# Binder design notebook: an antibody Fv against HisH

The target is HisH, the glutamine amidotransferase subunit of imidazole glycerol phosphate synthase, from Desulfitobacterium hafniense.

Target sequence: MIGIIDYGRGNLRSVEKALWKLGYPAKVLESPAELMAVKGIILPGVGAFADAMAALEEKGWIQPLIHYAHSGMPFLGICLGMQVLFEVGEEHGEHKGLGLLPGRVVRFPAGRKIPHMGWNTLHQEKPCRLLEGIPDEAYFYFVHSYYVASEEQEILAGMSDYGVPFPALVGRDNVWGAQFHPEKSSPWGLKLLENFGKWVNEDATVSSHRS

Starting antibody, numbered sequentially along each chain: VH: EVKLHQSGAELVNPGASVKISCKAPGYIFNYPFVEWVKQRPGHGLEWIGEIDLRDGETNYNEKFKDKATFTADTSSNTAYMQLSSLTSDDSAVYYCAKGAFKYWGQGTTVTVSS VL: DIELTQSPSSMYASLGERVTITCKASQDLADLLNWFQQKPGKSPKTLIYHANNLADGVPSRFSGSGSGQDYSLIISSLEFEDMGIYYCLQFLQIPYTFGGGTKLELK

In silico complex, binder last:
Amino acid sequence: MIGIIDYGRGNLRSVEKALWKLGYPAKVLESPAELMAVKGIILPGVGAFADAMAALEEKGWIQPLIHYAHSGMPFLGICLGMQVLFEVGEEHGEHKGLGLLPGRVVRFPAGRKIPHMGWNTLHQEKPCRLLEGIPDEAYFYFVHSYYVASEEQEILAGMSDYGVPFPALVGRDNVWGAQFHPEKSSPWGLKLLENFGKWVNEDATVSSHRS
Amino acid sequence: EVKLHQSGAELVNPGASVKISCKAPGYIFNYPFVEWVKQRPGHGLEWIGEIDLRDGETNYNEKFKDKATFTADTSSNTAYMQLSSLTSDDSAVYYCAKGAFKYWGQGTTVTVSS
Amino acid sequence: DIELTQSPSSMYASLGERVTITCKASQDLADLLNWFQQKPGKSPKTLIYHANNLADGVPSRFSGSGSGQDYSLIISSLEFEDMGIYYCLQFLQIPYTFGGGTKLELK
Repeated sequence: MIGIIDYGRGNLRSVEKALWKLGYPAKVLESPAELMAVKGIILPGVGAFADAMAALEEKGWIQPLIHYAHSGMPFLGICLGMQVLFEVGEEHGEHKGLGLLPGRVVRFPAGRKIPHMGWNTLHQEKPCRLLEGIPDEAYFYFVHSYYVASEEQEILAGMSDYGVPFPALVGRDNVWGAQFHPEKSSPWGLKLLENFGKWVNEDATVSSHRS
Repeated sequence: EVKLHQSGAELVNPGASVKISCKAPGYIFNYPFVEWVKQRPGHGLEWIGEIDLRDGETNYNEKFKDKATFTADTSSNTAYMQLSSLTSDDSAVYYCAKGAFKYWGQGTTVTVSS
Repeated sequence: DIELTQSPSSMYASLGERVTITCKASQDLADLLNWFQQKPGKSPKTLIYHANNLADGVPSRFSGSGSGQDYSLIISSLEFEDMGIYYCLQFLQIPYTFGGGTKLELK
């Protein structure tokens, strides 16, 4: 069972339905207590960084999500959900994120159309589970005005370019983020979601055998 | 083995309508989509569309958009397909499926008389 | 719409023979392709899901291979009960589409 976090932001049904179609049971979680019943989570989101963090705090998600990340269970942030994994967001002033990954979320520089909206390629920086079976330079769908700036090279798994290079897929241990929308990025976004589902199932099996 | 249960064969006049039911067994079968498929003799298989039993959301193949209408009864885990304005081209076996096509109904034969 | 082209459309084969049926897609499916067997008067039966995963209760002589746009169903040693029509299906995107079928008959 994969949990999809509902903190009052975004349309969560597309992600949930995509996972079911791929053969991975999924449930939209309306409260933190439901985290005990799932073996991996997806944190989605749209809109402003500050509003997302405020909604997560109002609904009591902040500490439960941080504890879940530290549990070692698979954790994937999508779009705004990737951005809130970081330390600070600069949309409408400085706002604290979840602080799970090192870096800041900053606005694209002037000179190109903002938001970055449309299909763009992902250059693979290193192998990882989420990219298994996905070709280098595969196309994914993006829509965002802010991007992650991080000096931690070890978290960068995939990079894209929109006037500046920016991280499109990041992760460390069990905590991962995709700036694109995998649920809207057929075929390779669906392959990434399948890889996440396989990871959740394999991790649950390995965890049951740990001494 | 999981089997979906479909309503029985129909013999109908041109211009009429028919409603086919598809029921999952009594034990929990959590996959929410029911798929509908048409098979004419010698013409293979055609996807008609789907319905999500949880919320009633539908997706139709454009070819069948004006022919088929899906409904569901979530309390009984039953999906329905109504075929309207029947012609001889609608004479076929109709299947339902769940679990990303892992589980199929037995088929419902619809015959449109002359 | 994603087109699936099966080859051959029909074939004769002998018992014990290795049989290969192909399905070519008009675009990359990222392995979201299933194989079905249908016997006369029966509903389709799933053989392979996600390109190469054997469905429960299906004999191990069946296997699936391929990736991208090119997929194959393989019967390592044909048995009498394997006669019927074989279909591929893509379920990457709606409308979901089937291949035209491959009729397998005993030589």

All structures and binding outcomes here are computed by a model, not measured.

## Light-chain D28E + Q93E

The light-chain D28E + Q93E variant's affinity for the target is predicted to increase. Both mutations carry forward into the parent sequence. Position 28 is in CDR-L1, where Asp28 touches target Trp188; Glu28 reaches Pro187 as well. Position 93, in CDR-L3, only grazes target Ser186 before and after. The longer Glu28 side chain may help by covering more surface, but the two mutations are not separated.

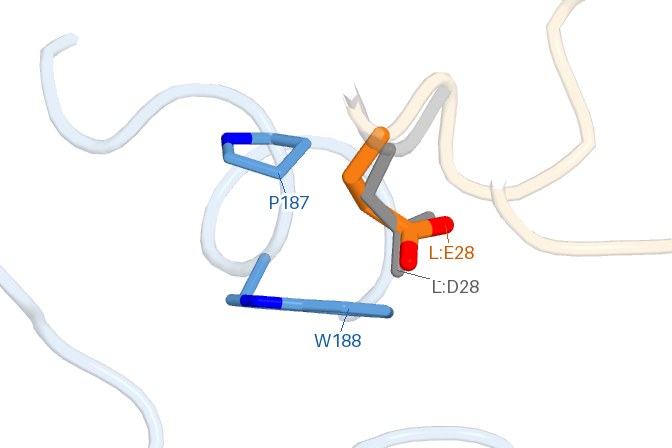
Light-chain D28E beside target Pro187 and Trp188, with the old side chain gray, the new one orange and the target blue. Here and below, any dashes link polar atoms that lie close in one sampled model; the text counts only contacts that most of the models share.

## Heavy-chain K102R

Following heavy-chain K102R, the modelled complex shows severely impaired binding, so the parent sequence stands. Lys102, in CDR-H3, has no steady target contact; Arg102 makes only a slight one with target Gly23. Elsewhere, light-chain Tyr96 loses its hydrogen bond to target Lys21, while light-chain His50 gains one to the backbone of target Leu22. Both residues at 102 are positively charged, and these contacts don't explain so large a drop.

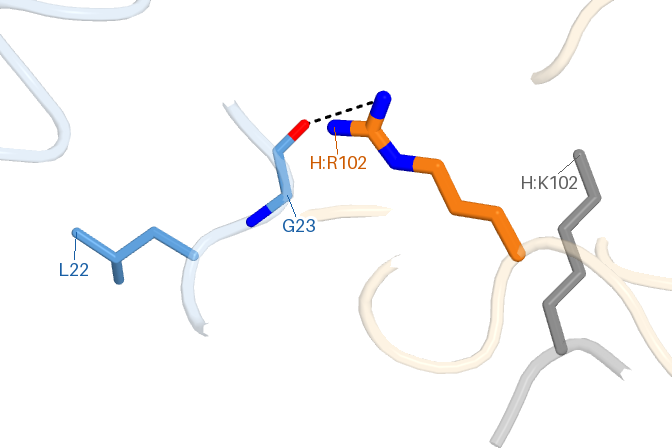
Heavy-chain K102R near target Leu22 and Gly23.

## Heavy-chain P32S + E35I + light-chain F91W

If heavy-chain P32S and E35I were made with light-chain F91W, binding would probably be badly compromised. The parent sequence is kept. In it, heavy-chain Pro32 (CDR-H1) lies against target Trp20, heavy-chain Glu35 (CDR-H1) lightly meets target Lys21, and light-chain Phe91 (CDR-L3) rests on Lys21. The variant's placement is too uncertain to read new contacts. Swapping Glu35 for Ile removes a negative charge near a lysine, a possible cost among three untangled changes.

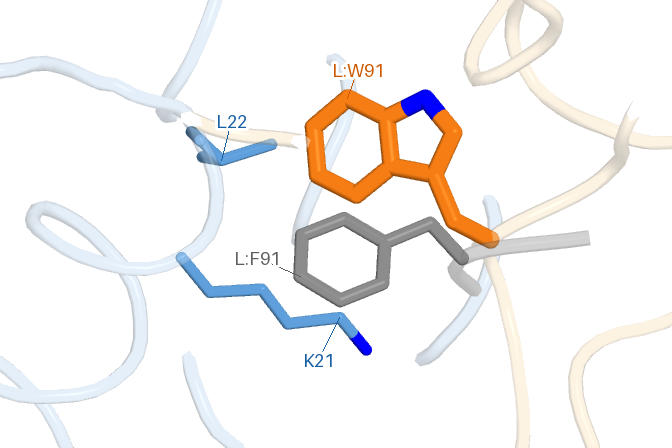
Light-chain F91W near target Lys21 and Leu22.

## Heavy-chain F33L + D52R + light-chain L32K

The affinity of the variant carrying heavy-chain F33L and D52R with light-chain L32K is predicted to decrease sharply, and none of the three is kept. In the parent sequence, heavy-chain Phe33 (CDR-H1) covers target Lys17 and Lys21, heavy-chain Asp52 (CDR-H2) forms a salt bridge with Lys17, and light-chain Leu32 (CDR-L1) meets Leu22 and Leu190. The new interface can't be modelled reliably. D52R reverses a charge opposite a lysine, so repulsion is a likely contributor.

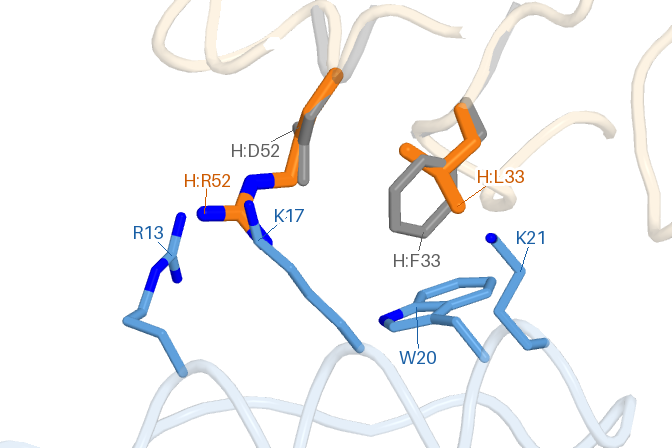
Heavy-chain F33L and D52R, laid onto the earlier design's pose, with target Arg13, Lys17, Trp20 and Lys21.

## Light-chain E28P + D31P

Following light-chain E28P + D31P, the modelled complex shows impaired binding, and the parent sequence is unchanged. Both positions are in CDR-L1. Pro28 keeps the contact with target Trp188 but loses Pro187. Asp31 had a salt bridge with target Lys191; Pro31 instead touches Glu194. Proline carries no side-chain charge, so losing that salt bridge probably hurts, though the pair was tested together.

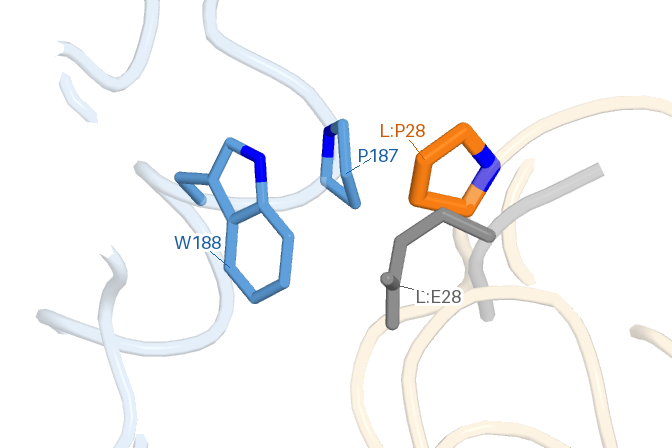
Light-chain E28P beside target Pro187 and Trp188.

## Heavy-chain D52Q + light-chain E28L + Y96D

If heavy-chain D52Q were made with light-chain E28L and Y96D, binding would probably be badly compromised. The parent sequence remains. There, Asp52 pairs with target Lys17, Glu28 touches Pro187 and Trp188, and Tyr96 (CDR-L3) hydrogen-bonds to Lys21. No trustworthy placement emerges for the new side chains. Gln52 is polar but uncharged and can't replace the salt bridge, which may account for part of the loss.

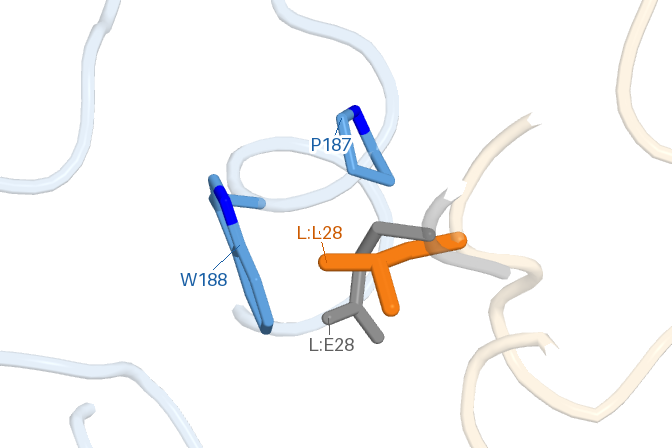
Light-chain E28L beside target Pro187 and Trp188.

## Heavy-chain Y31L + light-chain E93I

The affinity of the variant with heavy-chain Y31L and light-chain E93I is predicted to decrease sharply, so neither mutation is adopted. Tyr31, in CDR-H1, lies against target Trp20, and Leu31 still does. Ile93 loses Glu93's slight contact with Ser186, and light-chain Tyr96 loses its hydrogen bond to Lys21. Leucine lacks tyrosine's aromatic ring, which may matter beside a tryptophan, but E93I could share the blame.

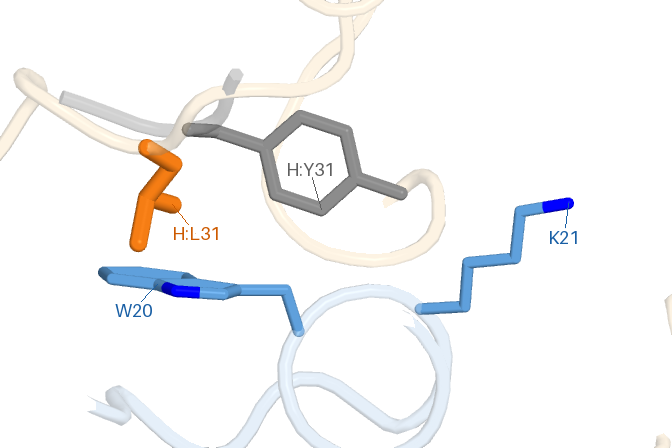
Heavy-chain Y31L with target Trp20 and Lys21.

## Heavy-chain E50S + A100F + light-chain A30G

Following heavy-chain E50S and A100F with light-chain A30G, the modelled complex shows impaired binding. The parent sequence stays in place. Glu50 (CDR-H2) had a salt bridge with target Lys21; Ser50 has no steady contact. Phe100 (CDR-H3) gains broad contact with Lys17, Trp20 and Lys21, while Gly30 (CDR-L1) keeps only a trace of Ala30's contact with Pro187. The salt bridges from Asp52 and Asp55 to Lys17 also vanish. Lost charge pairing probably outweighs the added aromatic surface.

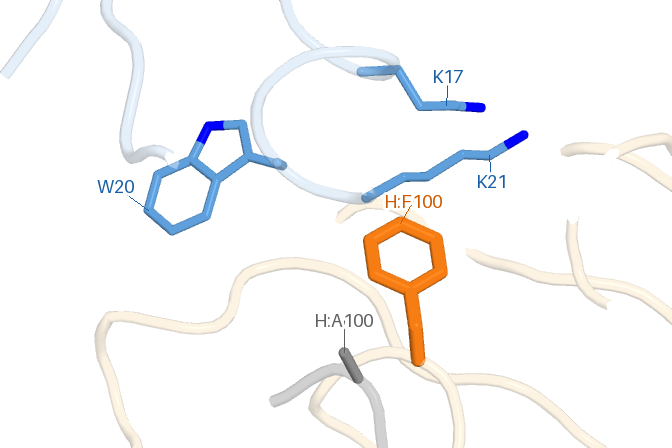
Heavy-chain A100F with target Lys17, Trp20 and Lys21.

## Light-chain E28Y + L32I + L92I

If light-chain E28Y, L32I and L92I were made, binding would probably be badly compromised, and the parent sequence is retained. Tyr28 keeps both Pro187 and Trp188. Ile32 holds Leu22 but loses Leu190. Ile92, in CDR-L3, keeps Pro187 and adds Leu190 and a backbone hydrogen bond to Lys21. Meanwhile, heavy-chain Glu50 loses its salt bridge with Lys21, a plausible cost, though the local contacts alone don't explain the size of the drop.

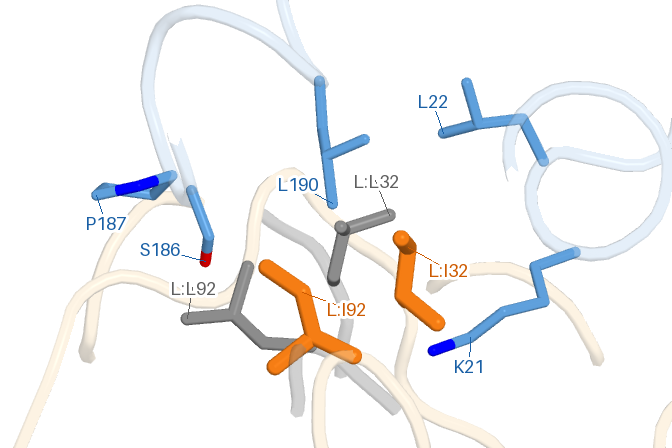
Light-chain L92I and L32I with target Lys21, Leu22, Ser186, Pro187 and Leu190.

## Heavy-chain E35H + light-chain L92P

The affinity of the variant with heavy-chain E35H and light-chain L92P is predicted to be maintained. With no gain, neither mutation is carried forward. His35 loses Glu35's faint contact with target Lys21, and Pro92 has only weak contacts with Ser186, Pro187 and Leu190. The Tyr96 hydrogen bond to Lys21 disappears too, while heavy-chain Phe33 reaches Trp20 and light-chain His50 touches Glu194. These gains may offset the losses.

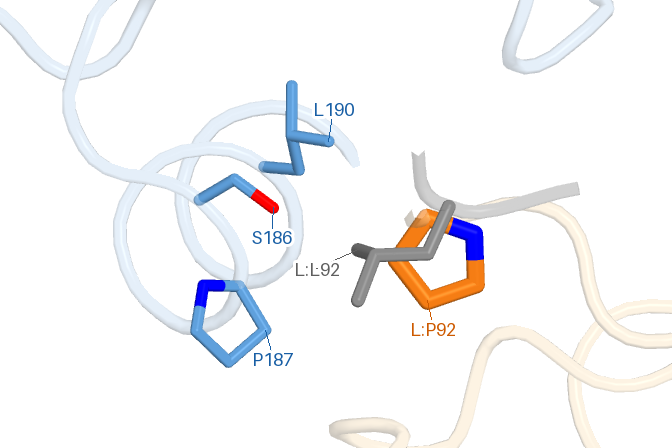
Light-chain L92P with target Ser186, Pro187 and Leu190.

## Heavy-chain P32R

Following heavy-chain P32R, the modelled complex shows severely impaired binding, so Pro32 remains in the parent sequence. Arg32 still touches target Trp20 and gains a salt bridge with Glu16, but its positive charge also sits close to Lys17. That repulsion, along with the much larger side chain, may cost more than the new salt bridge returns. This mutation was tested alone, so the predicted loss belongs to it.

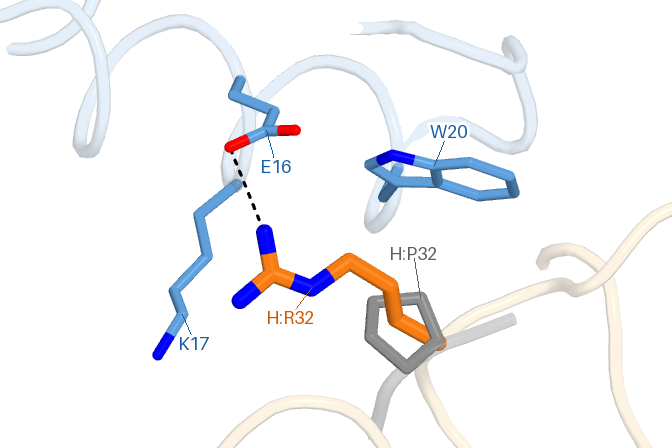
Heavy-chain P32R with target Glu16, Lys17 and Trp20.

## Heavy-chain Y31S

If heavy-chain Y31S were made, binding would probably be compromised; Tyr31 stays in the parent sequence. Ser31 still touches target Trp20, but it is small and has no aromatic ring. The light-chain Tyr96 hydrogen bond to Lys21 is lost, while light-chain His50 gains one to the backbone of Leu22. As a single change, this ties the loss to position 31, probably through the missing ring.

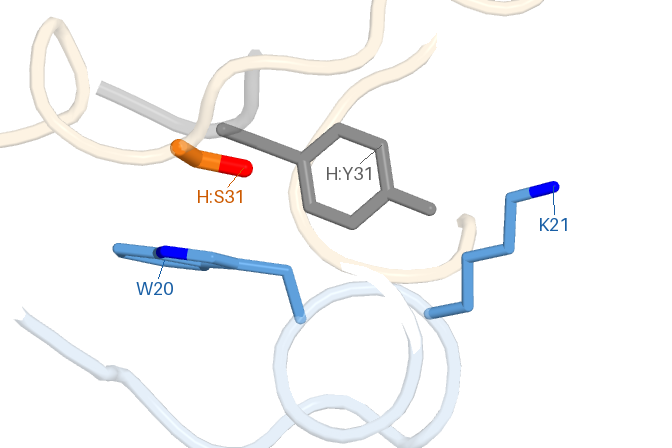
Heavy-chain Y31S with target Trp20 and Lys21.

## Heavy-chain Y31L + light-chain Y96E

The affinity of the variant with heavy-chain Y31L and light-chain Y96E is predicted to decrease sharply, and the parent sequence holds. Its Tyr31 lies on target Trp20 and its Tyr96 hydrogen-bonds to Lys21. The variant's own contacts remain unresolved. Both mutations remove an aromatic ring, a likely weakness, but their shares can't be divided.

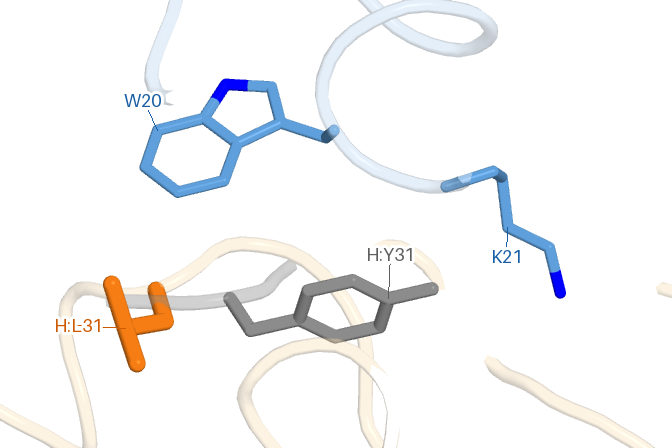
Heavy-chain Y31L with target Trp20 and Lys21.

## Heavy-chain E57Q + light-chain A30V + H50I

Following heavy-chain E57Q with light-chain A30V and H50I, the modelled complex shows improved binding. All three mutations join the parent sequence. Gln57 (CDR-H2) replaces a salt bridge to target Lys17 with a hydrogen bond. Val30 touches Pro187, Leu190, Lys191 and Glu194. Ile50 (CDR-L2) gives up His50's hydrogen bond to Glu194 and keeps only light contacts. Heavy-chain Glu50 also loses its salt bridge with Lys21. Val30's larger nonpolar side chain may help, but no single mutation can claim the gain.

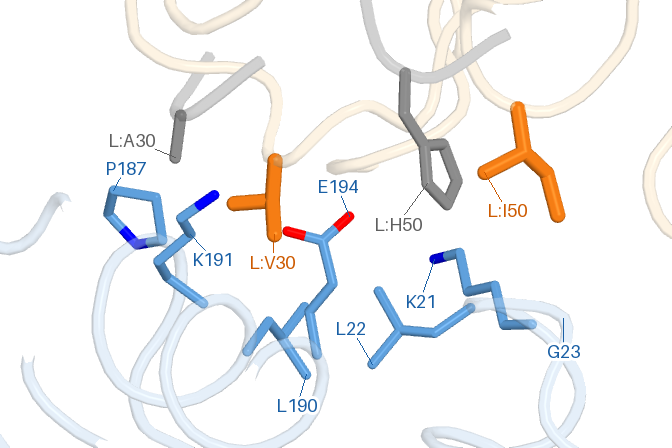
Light-chain A30V and H50I with target Lys21, Leu22, Gly23, Pro187, Leu190, Lys191 and Glu194.

## Heavy-chain N30D

If heavy-chain N30D were made, binding would probably be improved, and the mutation enters the parent sequence. Asp30, in CDR-H1, touches target Trp20 less than Asn30 did, while neighboring Phe29 now rests on it. The added negative charge may suit a surface rich in lysine, although no new salt bridge appears. The mutation was tested alone.

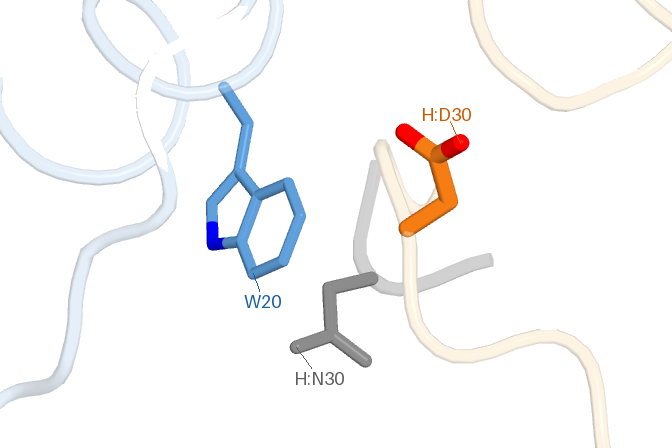
Heavy-chain N30D beside target Trp20.

## Heavy-chain D30E + D55N + light-chain E93D

The affinity of the variant with heavy-chain D30E and D55N and light-chain E93D is predicted to decrease, so the parent sequence stands. Glu30 meets Trp20 as lightly as Asp30. Asn55 (CDR-H2) loses Asp55's salt bridge with Lys17. Asp93 keeps the hydrogen bond to Ser186 but loses some side-chain contact. Removing the charge at 55 is a likely cost, though not an isolated one.

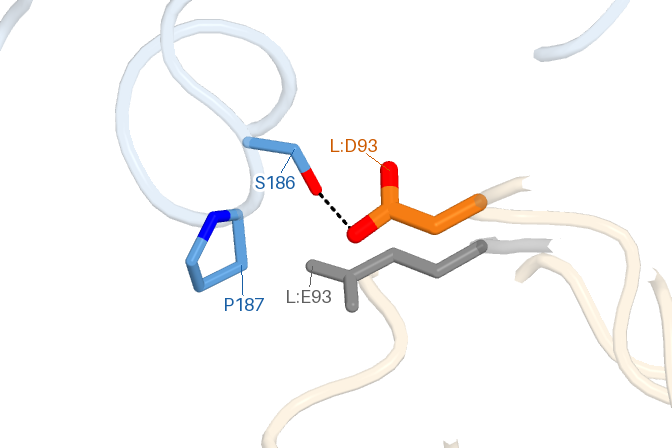
Light-chain E93D with target Ser186 and Pro187.

## Heavy-chain Y31D + D55E

Following heavy-chain Y31D + D55E, the modelled complex shows severely impaired binding, and neither mutation is kept. Tyr31 spans target Lys17, Trp20 and Lys21; Asp31 reaches only Trp20. Glu55 trades the salt bridge with Lys17 for one with Arg13, and Asp52 loses its own to Lys17. Losing the ring at 31 probably matters, since charge at 55 is preserved.

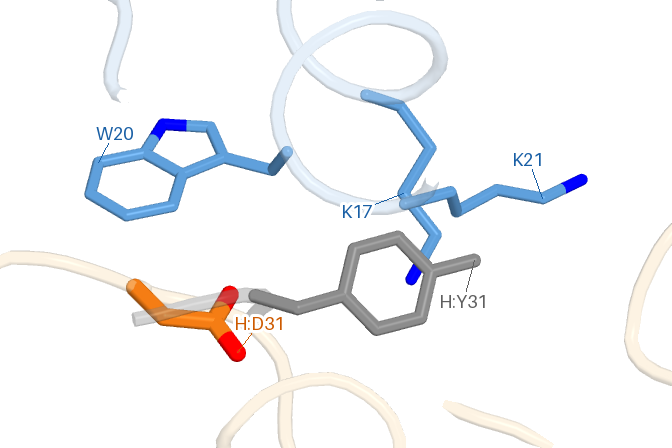
Heavy-chain Y31D with target Lys17, Trp20 and Lys21.

## The best design overall

The best design is the parent sequence as it stood after N30D. It combines heavy-chain N30D and E57Q with light-chain D28E, A30V, H50I and Q93E, and its predicted binding is far better than the starting antibody's.

Final design: VH: EVKLHQSGAELVNPGASVKISCKAPGYIFDYPFVEWVKQRPGHGLEWIGEIDLRDGQTNYNEKFKDKATFTADTSSNTAYMQLSSLTSDDSAVYYCAKGAFKYWGQGTTVTVSS VL: DIELTQSPSSMYASLGERVTITCKASQELVDLLNWFQQKPGKSPKTLIYIANNLADGVPSRFSGSGSGQDYSLIISSLEFEDMGIYYCLQFLEIPYTFGGGTKLELK

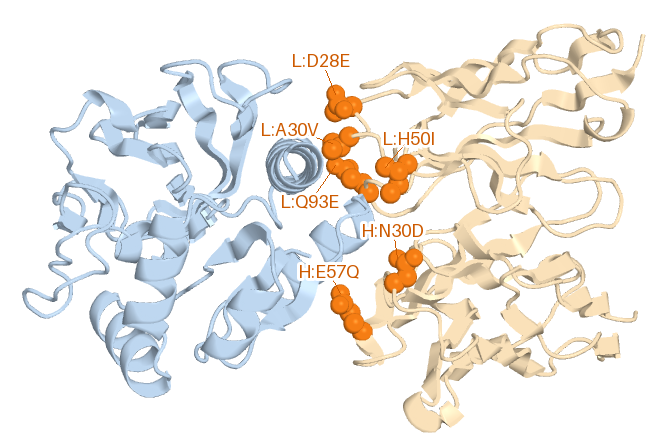
The whole final complex, with the target pale blue, the binder pale orange and the side chains that differ from the start shown as orange spheres.

## What this target wants from a binder

The predictions favor an acidic, aromatic heavy-chain surface against target Lys17, Trp20 and Lys21. Position 31 wants tyrosine: serine alone weakens predicted binding, and leucine and aspartate appear only in losing combinations. Position 32 favors proline, with arginine clearly unfavorable. Asp30 helps on its own.

Asp52 and Asp55 are best kept for Lys17, since every replacement tried there came in a losing combination. Not every acid is essential: Gln57 sits in an improved design, in which Glu50 also loses its salt bridge.

The light chain meets a more nonpolar patch around Pro187, Trp188 and Leu190. Glu28 and Val30 are favored there, though each arrived with other mutations. Leu32 and Tyr96 are safest left alone; their replacements appear only in losing combinations. Glu93 suits Ser186, but its benefit isn't isolated.

The predictions advise against adding positive charge near the lysines, trimming Tyr31, or judging a mutation by contact alone. K102R gains a slight contact and still fares far worse, for reasons the model's contacts don't reveal.